User: The target is an NAD(P)H-dependent oxidoreductase from a Verrucomicrobiota bacterium.

Target sequence: MCYFHAISGSPSTLSRNSFLLQWLEQRLAPYDIGLRSTHAIELQPFKSGASDRLTDLINTVRDAQAILLITPVPSEDWAGCMKTLLQFLPAGALQYRPLLLIGTGGNIDELPNLERSLDRELTRLNGRLALSSIHIGPKNWVFSTSRSPWLTAGTELRLHRALNQLHSLALEPVTVS

Starting minibinder: SREARRVRREARRIAEEIDTSDLSLAEKAGELRRTIRRLRRLLEEAGDDYPLLDAVIDSIMLVVAYLQAVEAQ

Backbone model:
Amino acid sequence: MCYFHAISGSPSTLSRNSFLLQWLEQRLAPYDIGLRSTHAIELQPFKSGASDRLTDLINTVRDAQAILLITPVPSEDWAGCMKTLLQFLPAGALQYRPLLLIGTGGNIDELPNLERSLDRELTRLNGRLALSSIHIGPKNWVFSTSRSPWLTAGTELRLHRALNQLHSLALEPVTVS
Amino acid sequence: SREARRVRREARRIAEEIDTSDLSLAEKAGELRRTIRRLRRLLEEAGDDYPLLDAVIDSIMLVVAYLQAVEAQ
């Protein structure tokens, strides 16, 4: 069964991240591609059972057709959950898979800073951002009084195009050197 | 920011007070919708204060979750 794996670096599992993961899963379903997800905050404590959860993550990431990294852009209160989780993955763990980075919250001007903050870890993991990163900040949401917020049409279009490209890259042979 | 933290705390307190109140489900839904409208106005007034914008959006999503729970009953 084919699936993409999303790693969320949000310090909370209840906010915009839950909507995005659900949106992504629904958009992949017509391709018969599942979405598996890991929340970095749930692995941070390294408590009883954390080793088993990390082993499961390593195995599911290995078999994923593509990887999505979904994490807040840097701020003074930035928790760094994504960076910490990536430090525990073995070298080369992301090789051969196309990667998409989605930076959430804050200002779009922080997106290059997010990319730089992950540079060392992605290099060690042989992860390469296959597509231009996407920013979903506070101005990309639409609100009503009676239902869950949703993304602006322009944001949905950018995400849809990125998922189509990611799907195409996941089906193509990757250069092995 | 101080204002972003205040918005998060106030939204949680209001939602919890409505949730634990003796109001009917219809009254709870009405109060939660009123709270969402107030937060939407604050969002419109926040300009480019990104910490405040993020706090208001997270607060709206929290209150919407309470509203959905009320409406599912």
């Amino acid at each position: 069964m084919c699936y993409f794996h999303a790693i969320s670096g949000s310090p909370s599992t209840l906010s915009r991240n839950s909507f995005l993961l659900q949106w992504l899963e629904q958009r992949l379903a017509p391709y018969d591609i599942g979405l598996r997800s890991t929340h970095a905050i749930e692995l941070q404590p390294f408590k009883s059972g954390a080793s088993d959860r990390l082993t499961d993550l390593i195995n599911t990431v290995r078999d994923a057709q593509a990887i999505l990294l979904i994490t807040p852009v840097p701020s003074e209160d930035w928790a760094g959950c994504m960076k910490t989780l990536l430090q525990f993955l073995p070298a080369g763990a992301l090789q051969y898979r196309p990667l998409l980075l989605i930076g959430t919250g804050g200002n779009i001007d922080e997106l290059p800073n997010l990319e730089r903050s992950l540079d060392r870890e992605l290099t060690r993991l042989n992860g390469r951002l296959a597509l231009s990163s996407i920013h979903i900040g506070p101005k990309n949401w639409v609100f009503s009084t009676s239902r869950s917020p949703w993304l602006t049409a322009g944001t949905e279009l950018r995400l849809h195009r990125a998922l189509n490209q990611l799907h195409s890259l996941a089906l193509e042979p990757v250069t092995v050197s | 920011s101080r204002e972003a933290r205040r918005v998060r705390r106030e939204a949680r307190r209001i939602a919890e007070e409505i949730d634990t109140s003796d109001l009917s489900l219809a009254e709870k839904a009405g109060e939660l919708r009123r709270t969402i409208r107030r937060l939407r106005r604050l969002l419109e007034e926040a300009g480019d204060d990104y910490p405040l914008l993020d706090a208001v959006i997270d607060s709206i999503m929290l209150v919407v979750a309470y509203l959905q729970a009320v409406e599912a009953q």

All structures and binding outcomes here come from computation, and none from measurement. What does M61F do to the binder?

Reply: The predicted effect is positive. In the binder's third helix, M61 lies against the target's R16, W141 and P149. Phenylalanine keeps these neighbors and also reaches S15, F19 and F143, while the binder's R40 gains a hydrogen bond to the backbone of target F143. A broad, flat ring probably fills this largely aromatic patch better than a slender methionine does. This mutant becomes the working design.

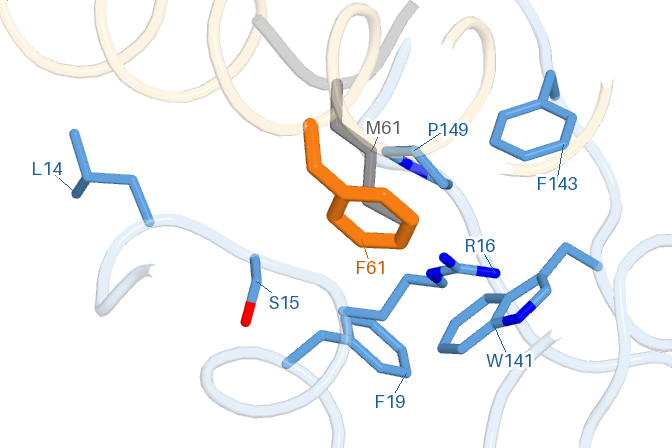
M61F beside target S15, R16, F19, W141, F143 and P149, with the old side chain in gray, the new one in orange and target residues in blue. Dashes in these pictures mark polar contacts in a single prediction; the description keeps to bonds found in a majority of the models.

User: What about I57S, one turn earlier in that helix?

Reply: It is computed to be favorable, and the working design takes it on. Isoleucine touches the target's R16, P138 and F143, whereas serine touches just P138 and F143. Elsewhere, binder V64 picks up target F19, but binder Y50 leaves target P138 and binder D54 loses its salt bridge to R16. These contacts don't readily explain the gain. The space may be tight enough that a small side chain lets the helix settle better.

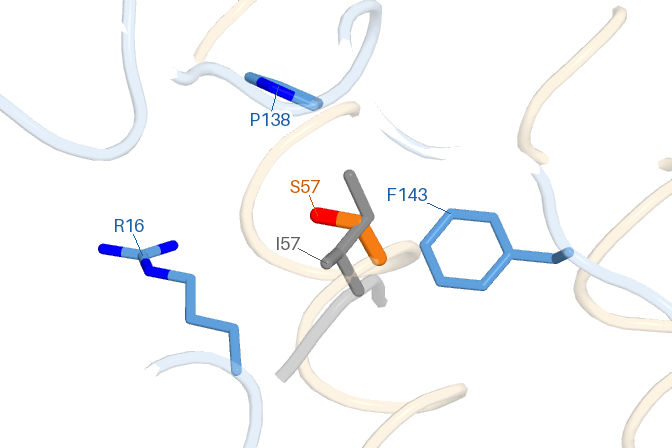
I57S with the target's R16, P138 and F143.

User: How do D48A and Y50I fare together?

Reply: The predicted effect is strongly negative, and the mutant cannot be placed on the target with any confidence. In the working design, D48 sits in the loop before the third helix and forms a salt bridge with target K139, while Y50 rests against target G106 and N107. Alanine removes the charge and isoleucine removes the ring. Either loss could matter, but they can't be separated here, and neither substitution is kept.

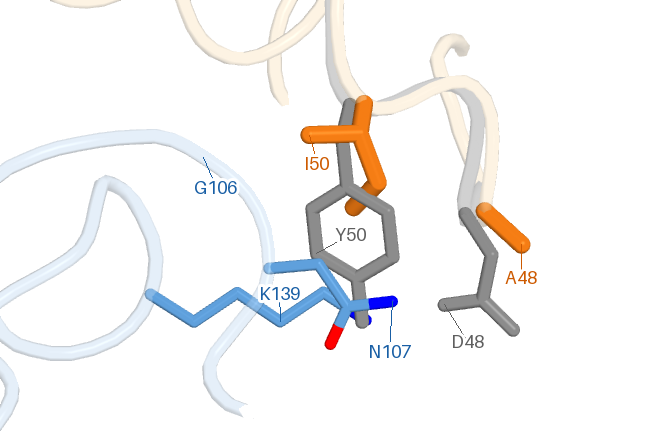
D48A and Y50I near target G106, N107 and K139, with the mutant overlaid on the earlier design's pose.

User: And D58Y?

Reply: This one is computed to be highly unfavorable, so D58 stays. The aspartate, in the third helix, pairs with the target's positively charged R16. Tyrosine gives up that salt bridge and leans against target S15 instead, and binder Y50 loses touch with target G106. Binder D54 regains its own bridge to R16, yet the mutant still falls far behind, which suggests that position 58 is the better place for the arginine's acidic partner.

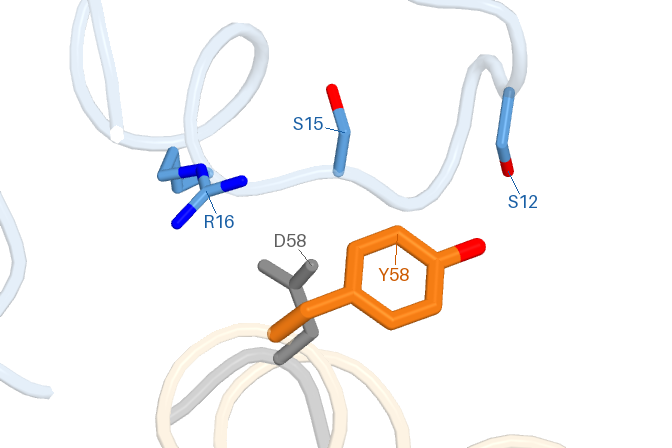
D58Y alongside the target's S12, S15 and R16.

User: What happens with R33N plus Y50L?

Reply: The pair has a negative predicted effect and is dropped. R33, in the binder's second helix, touches target T145 and hydrogen-bonds to its backbone, but the shorter asparagine makes no lasting contact. Leucine at 50 holds on to target N107 and loses G106. Binder I36 also slips off T145, and S57 off P138, although R40 gains T145 and D54 bonds with R16. Shorter reach at either substituted position could be responsible.

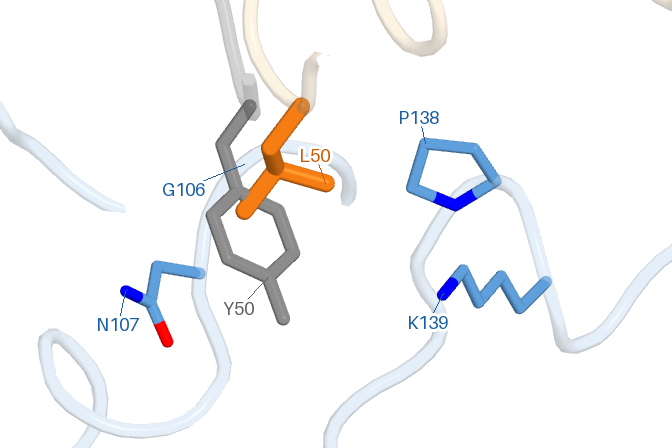
Y50L, from the R33N and Y50L mutant, with target G106, N107, P138 and K139.

User: How about R40M with L43F?

Reply: Together they are computed to be favorable, and both join the working design. They lie in the second helix, facing the target loop that carries F143. Methionine loses the arginine's hydrogen bond to the F143 backbone but still lies along F143 and S144. Phenylalanine at 43 keeps leucine's contact with F143 and extends to target P138, and binder D58 now nestles against target R16. Fuller nonpolar coverage of the ring and the proline plausibly outweighs the lost bond, though neither substitution can be credited alone.

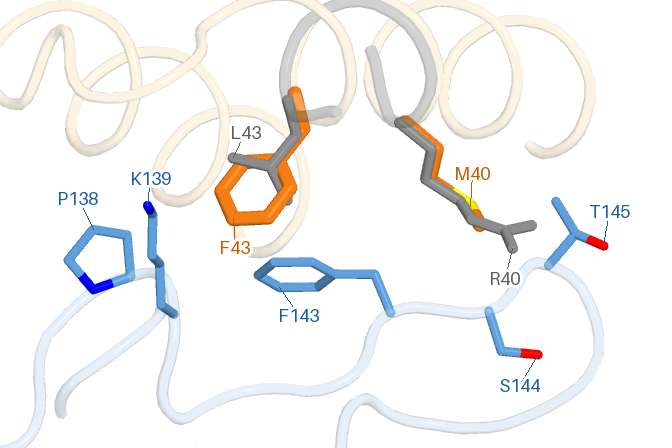
R40M and L43F with the target's P138, K139, F143, S144 and T145.

User: What if F61M puts the original methionine back?

Reply: The predicted effect is negative. Methionine still meets the target's R16, F19, W141 and P149, but misses S15 and F143. Binder D58 fits less closely against R16, and binder Q68 loses F19. The ring is thus preferred both in the starting design and in this altered setting, which supports the idea that its breadth matters. F61 stays.

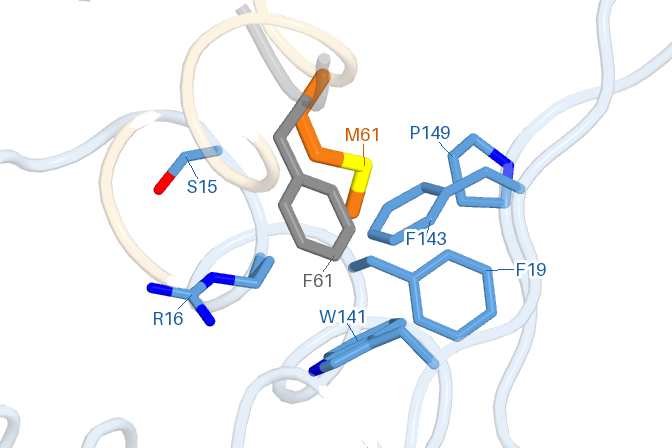
F61M among target S15, R16, F19, W141, F143 and P149.

User: Does Q68E change anything?

Reply: The predicted effect is essentially neutral. Near the end of the third helix, glutamine touches target F19 and hydrogen-bonds to target S148, and glutamate does the same. The two have similar shapes and can both accept a hydrogen bond, so the added charge seems to matter little. The working design keeps Q68.

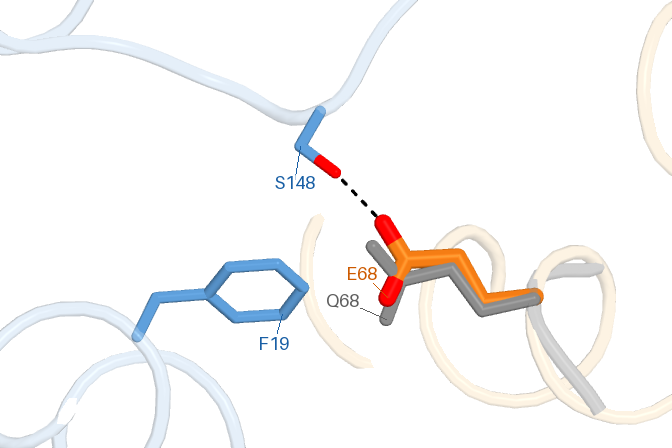
Q68E next to the target's F19 and S148.

User: What does L53S do?

Reply: It is computed to be unfavorable. L53, early in the third helix, sits against target P138, which serine only grazes. A new contact between binder L62 and target L14 doesn't make up the difference. Proline's ring offers a nonpolar surface, and covering it from here probably takes a longer, greasier side chain than serine, so L53 remains.

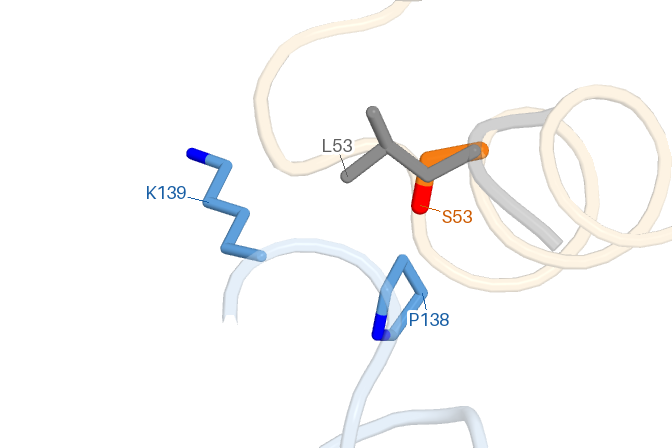
L53S beside target P138 and K139.

User: What is the result of combining F43W and D54W?

Reply: The predicted effect is sharply negative, and both are discarded. Tryptophan at 43 adds target K139 to the existing P138 and F143 contacts. D54, in the third helix, touches target G105 and hydrogen-bonds to the backbone of G106, despite lying near the like-charged target E76. Tryptophan there loses that bond, contacts R16, T104, G105 and P138, and makes a backbone hydrogen bond with R16.

Binder S57 also bonds to R16, but binder G47 loses its backbone hydrogen bond to K139, and D58 loses its close fit against R16. The bulky rings may disturb how the binder sits, though the blame can't be assigned to one of them.

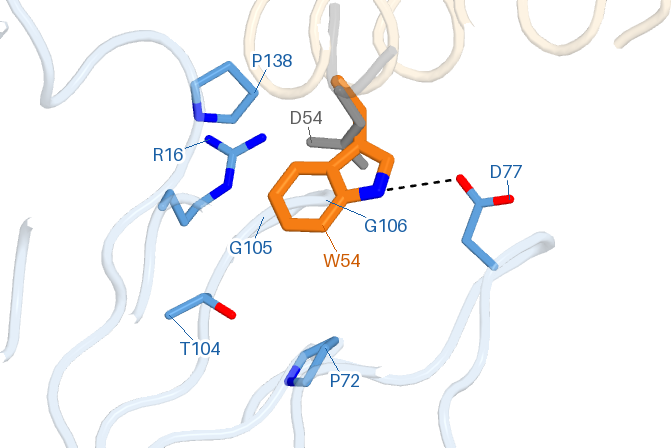
D54W, from the F43W and D54W mutant, with target residues including R16, T104, G105, G106 and P138.

User: And D54L together with V64M?

Reply: That combination is computed to be very unfavorable, and the working design is unchanged. Leucine removes the negative charge near target E76 and touches G105 and P138, but its side chain cannot hydrogen-bond to G106. Methionine at 64 meets target F19 and P149, just as valine does. The binder gains contacts with target K139 and L14, while its D58 loosens against R16 and its F61 leaves S15. The lost hydrogen bond is a reasonable suspect, although the longer residue at 64 may contribute.

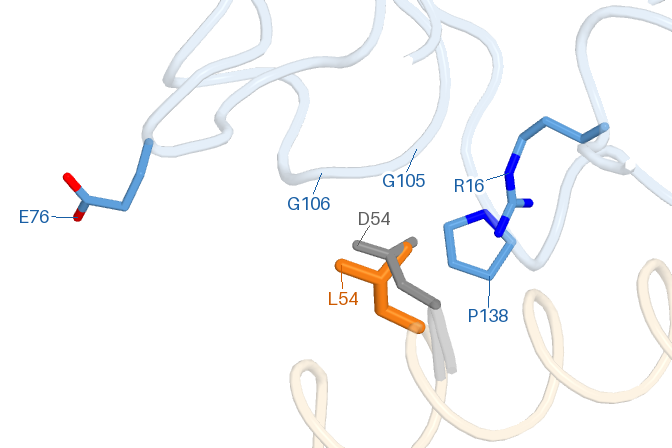
D54L, from the D54L and V64M mutant, near target R16, E76, G105, G106 and P138.

User: How does S57E turn out?

Reply: Its predicted effect is strongly negative, so serine is retained. Glutamate keeps the target's P138 and F143 and adds a salt bridge with R16 and a hydrogen bond to W141. Meanwhile, binder G47 loses its bond to K139, and binder D58 no longer lies snugly against R16. Serine outperforms both isoleucine and glutamate, so the likeliest reading is that this spot has little room. Burying a charge may also cost more than the new bonds repay.

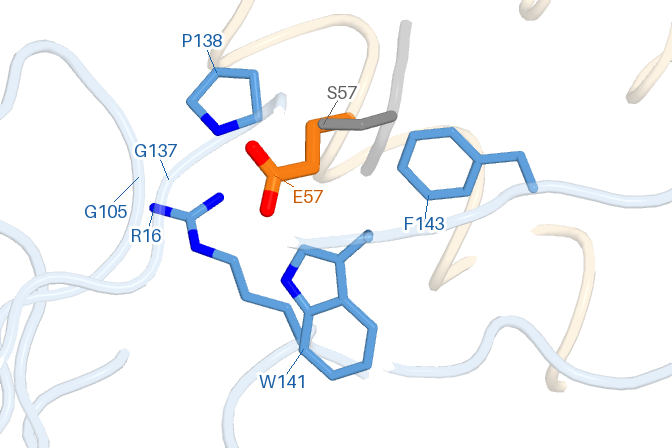
S57E with target residues including R16, P138, W141 and F143.

User: What about L62M?

Reply: It is computed to make little difference. Leucine and methionine both just brush target S15 from the third helix. Swapping similar nonpolar residues at the edge of the interface probably gives the target little to distinguish, and L62 stays.

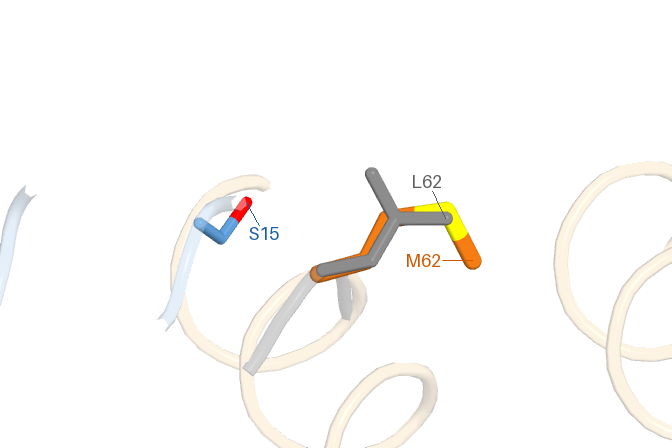
L62M near the target's S15.

User: And E10L?

Reply: The prediction is about the same as for the working design, which keeps E10. This position is in the binder's first helix, where neither glutamate nor leucine makes sustained contact with the target. That likely explains why even replacing a charge with a hydrophobic group goes unnoticed.

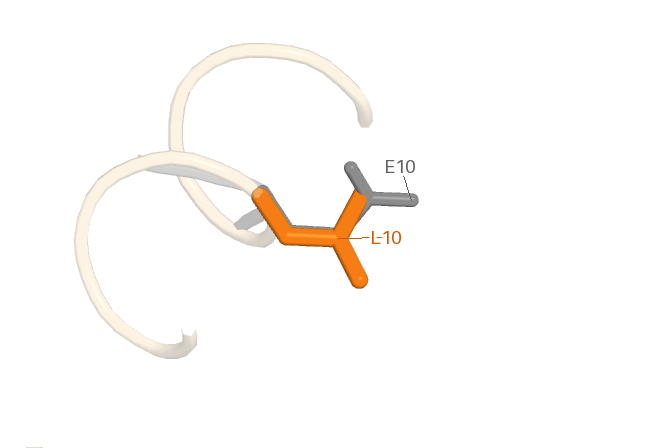
E10L, with no target residue close enough to be drawn.

User: What do R33N and Y50F do as a pair?

Reply: Their predicted effect is negative, and neither is adopted. Asparagine again loses the hydrogen bond to the target's T145 backbone and only skims that residue. Y50 reaches target G106, N107 and P138 in the current working design, while phenylalanine, lacking the hydroxyl, misses P138. Binder F43 and L53 gain target K139, but D58 loosens against R16 and F61 loses S15. Both mutants containing R33N fall behind, but both also replace Y50, so the cause remains open.

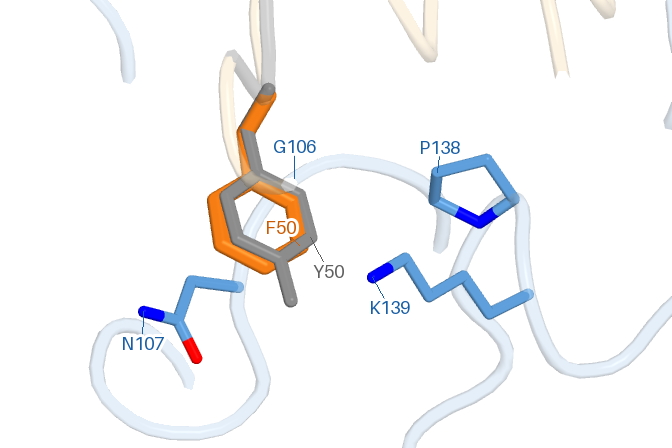
Y50F, from the R33N and Y50F mutant, with target G106, N107, P138 and K139.

User: What does D54R do on its own?

Reply: It is computed to be highly unfavorable, with no reliable bound arrangement emerging, so D54 stays. A positive charge might seem a good match for the nearby target E76. However, arginine is much longer, cannot copy aspartate's role as a hydrogen-bond acceptor at the G106 backbone, and could be repelled by target R16. Every mutant that replaces D54 does much worse, and this one isolates the position, suggesting that a short acceptor suits it.

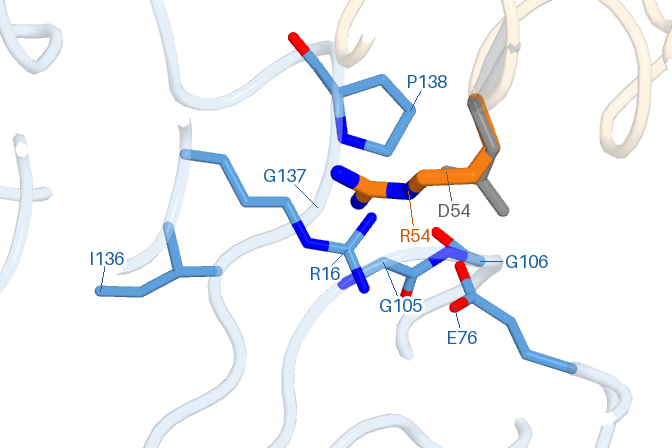
D54R near target residues including R16, E76, G105 and G106, with the mutant overlaid on the earlier design's pose.

User: Which design comes out best overall?

Reply: The one carrying R40M, L43F, I57S and F61 from the M61F substitution. Its predicted binding is far better than the starting design's, and its interface is modelled with confidence.

Final sequence: SREARRVRREARRIAEEIDTSDLSLAEKAGELRRTIRRLMRLFEEAGDDYPLLDAVSDSIFLVVAYLQAVEAQ

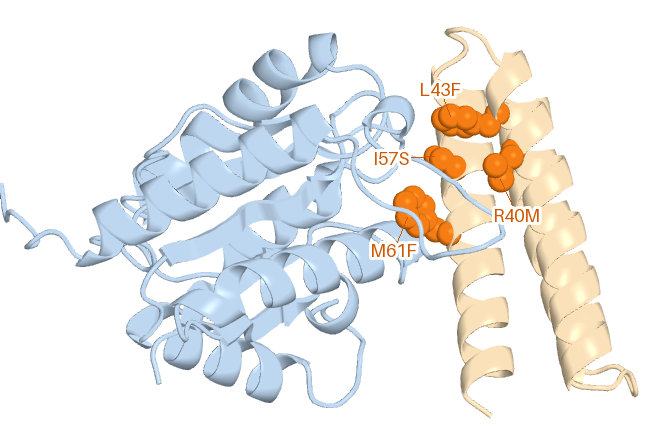
The whole final complex, with the target in pale blue, the binder in pale orange and side chains that differ from the start as orange spheres.

User: So what does this target want from a binder?

Reply: The predictions favor nonpolar coverage of the target's F19, P138, W141, F143 and P149 by the binder's second and third helices. That means an aromatic ring at binder position 61, a leucine-like side chain at 53, and methionine at 40 paired with phenylalanine at 43. Position 57 does best with a small serine.

Around that core, they favor aspartate at 58 for target R16 and aspartate at 54 for the backbone of target G106. R33, D48 and Y50 also appear worth keeping, though they are only ever replaced in pairs. Positions 10, 62 and 68 tolerate the substitutions tried.

The changes to avoid are a large or charged residue at 57, the loss of either aspartate at 54 or 58, and shrinking 53 to serine. Extra contacts alone are a poor guide, since several mutants gain them and still have much weaker predicted binding.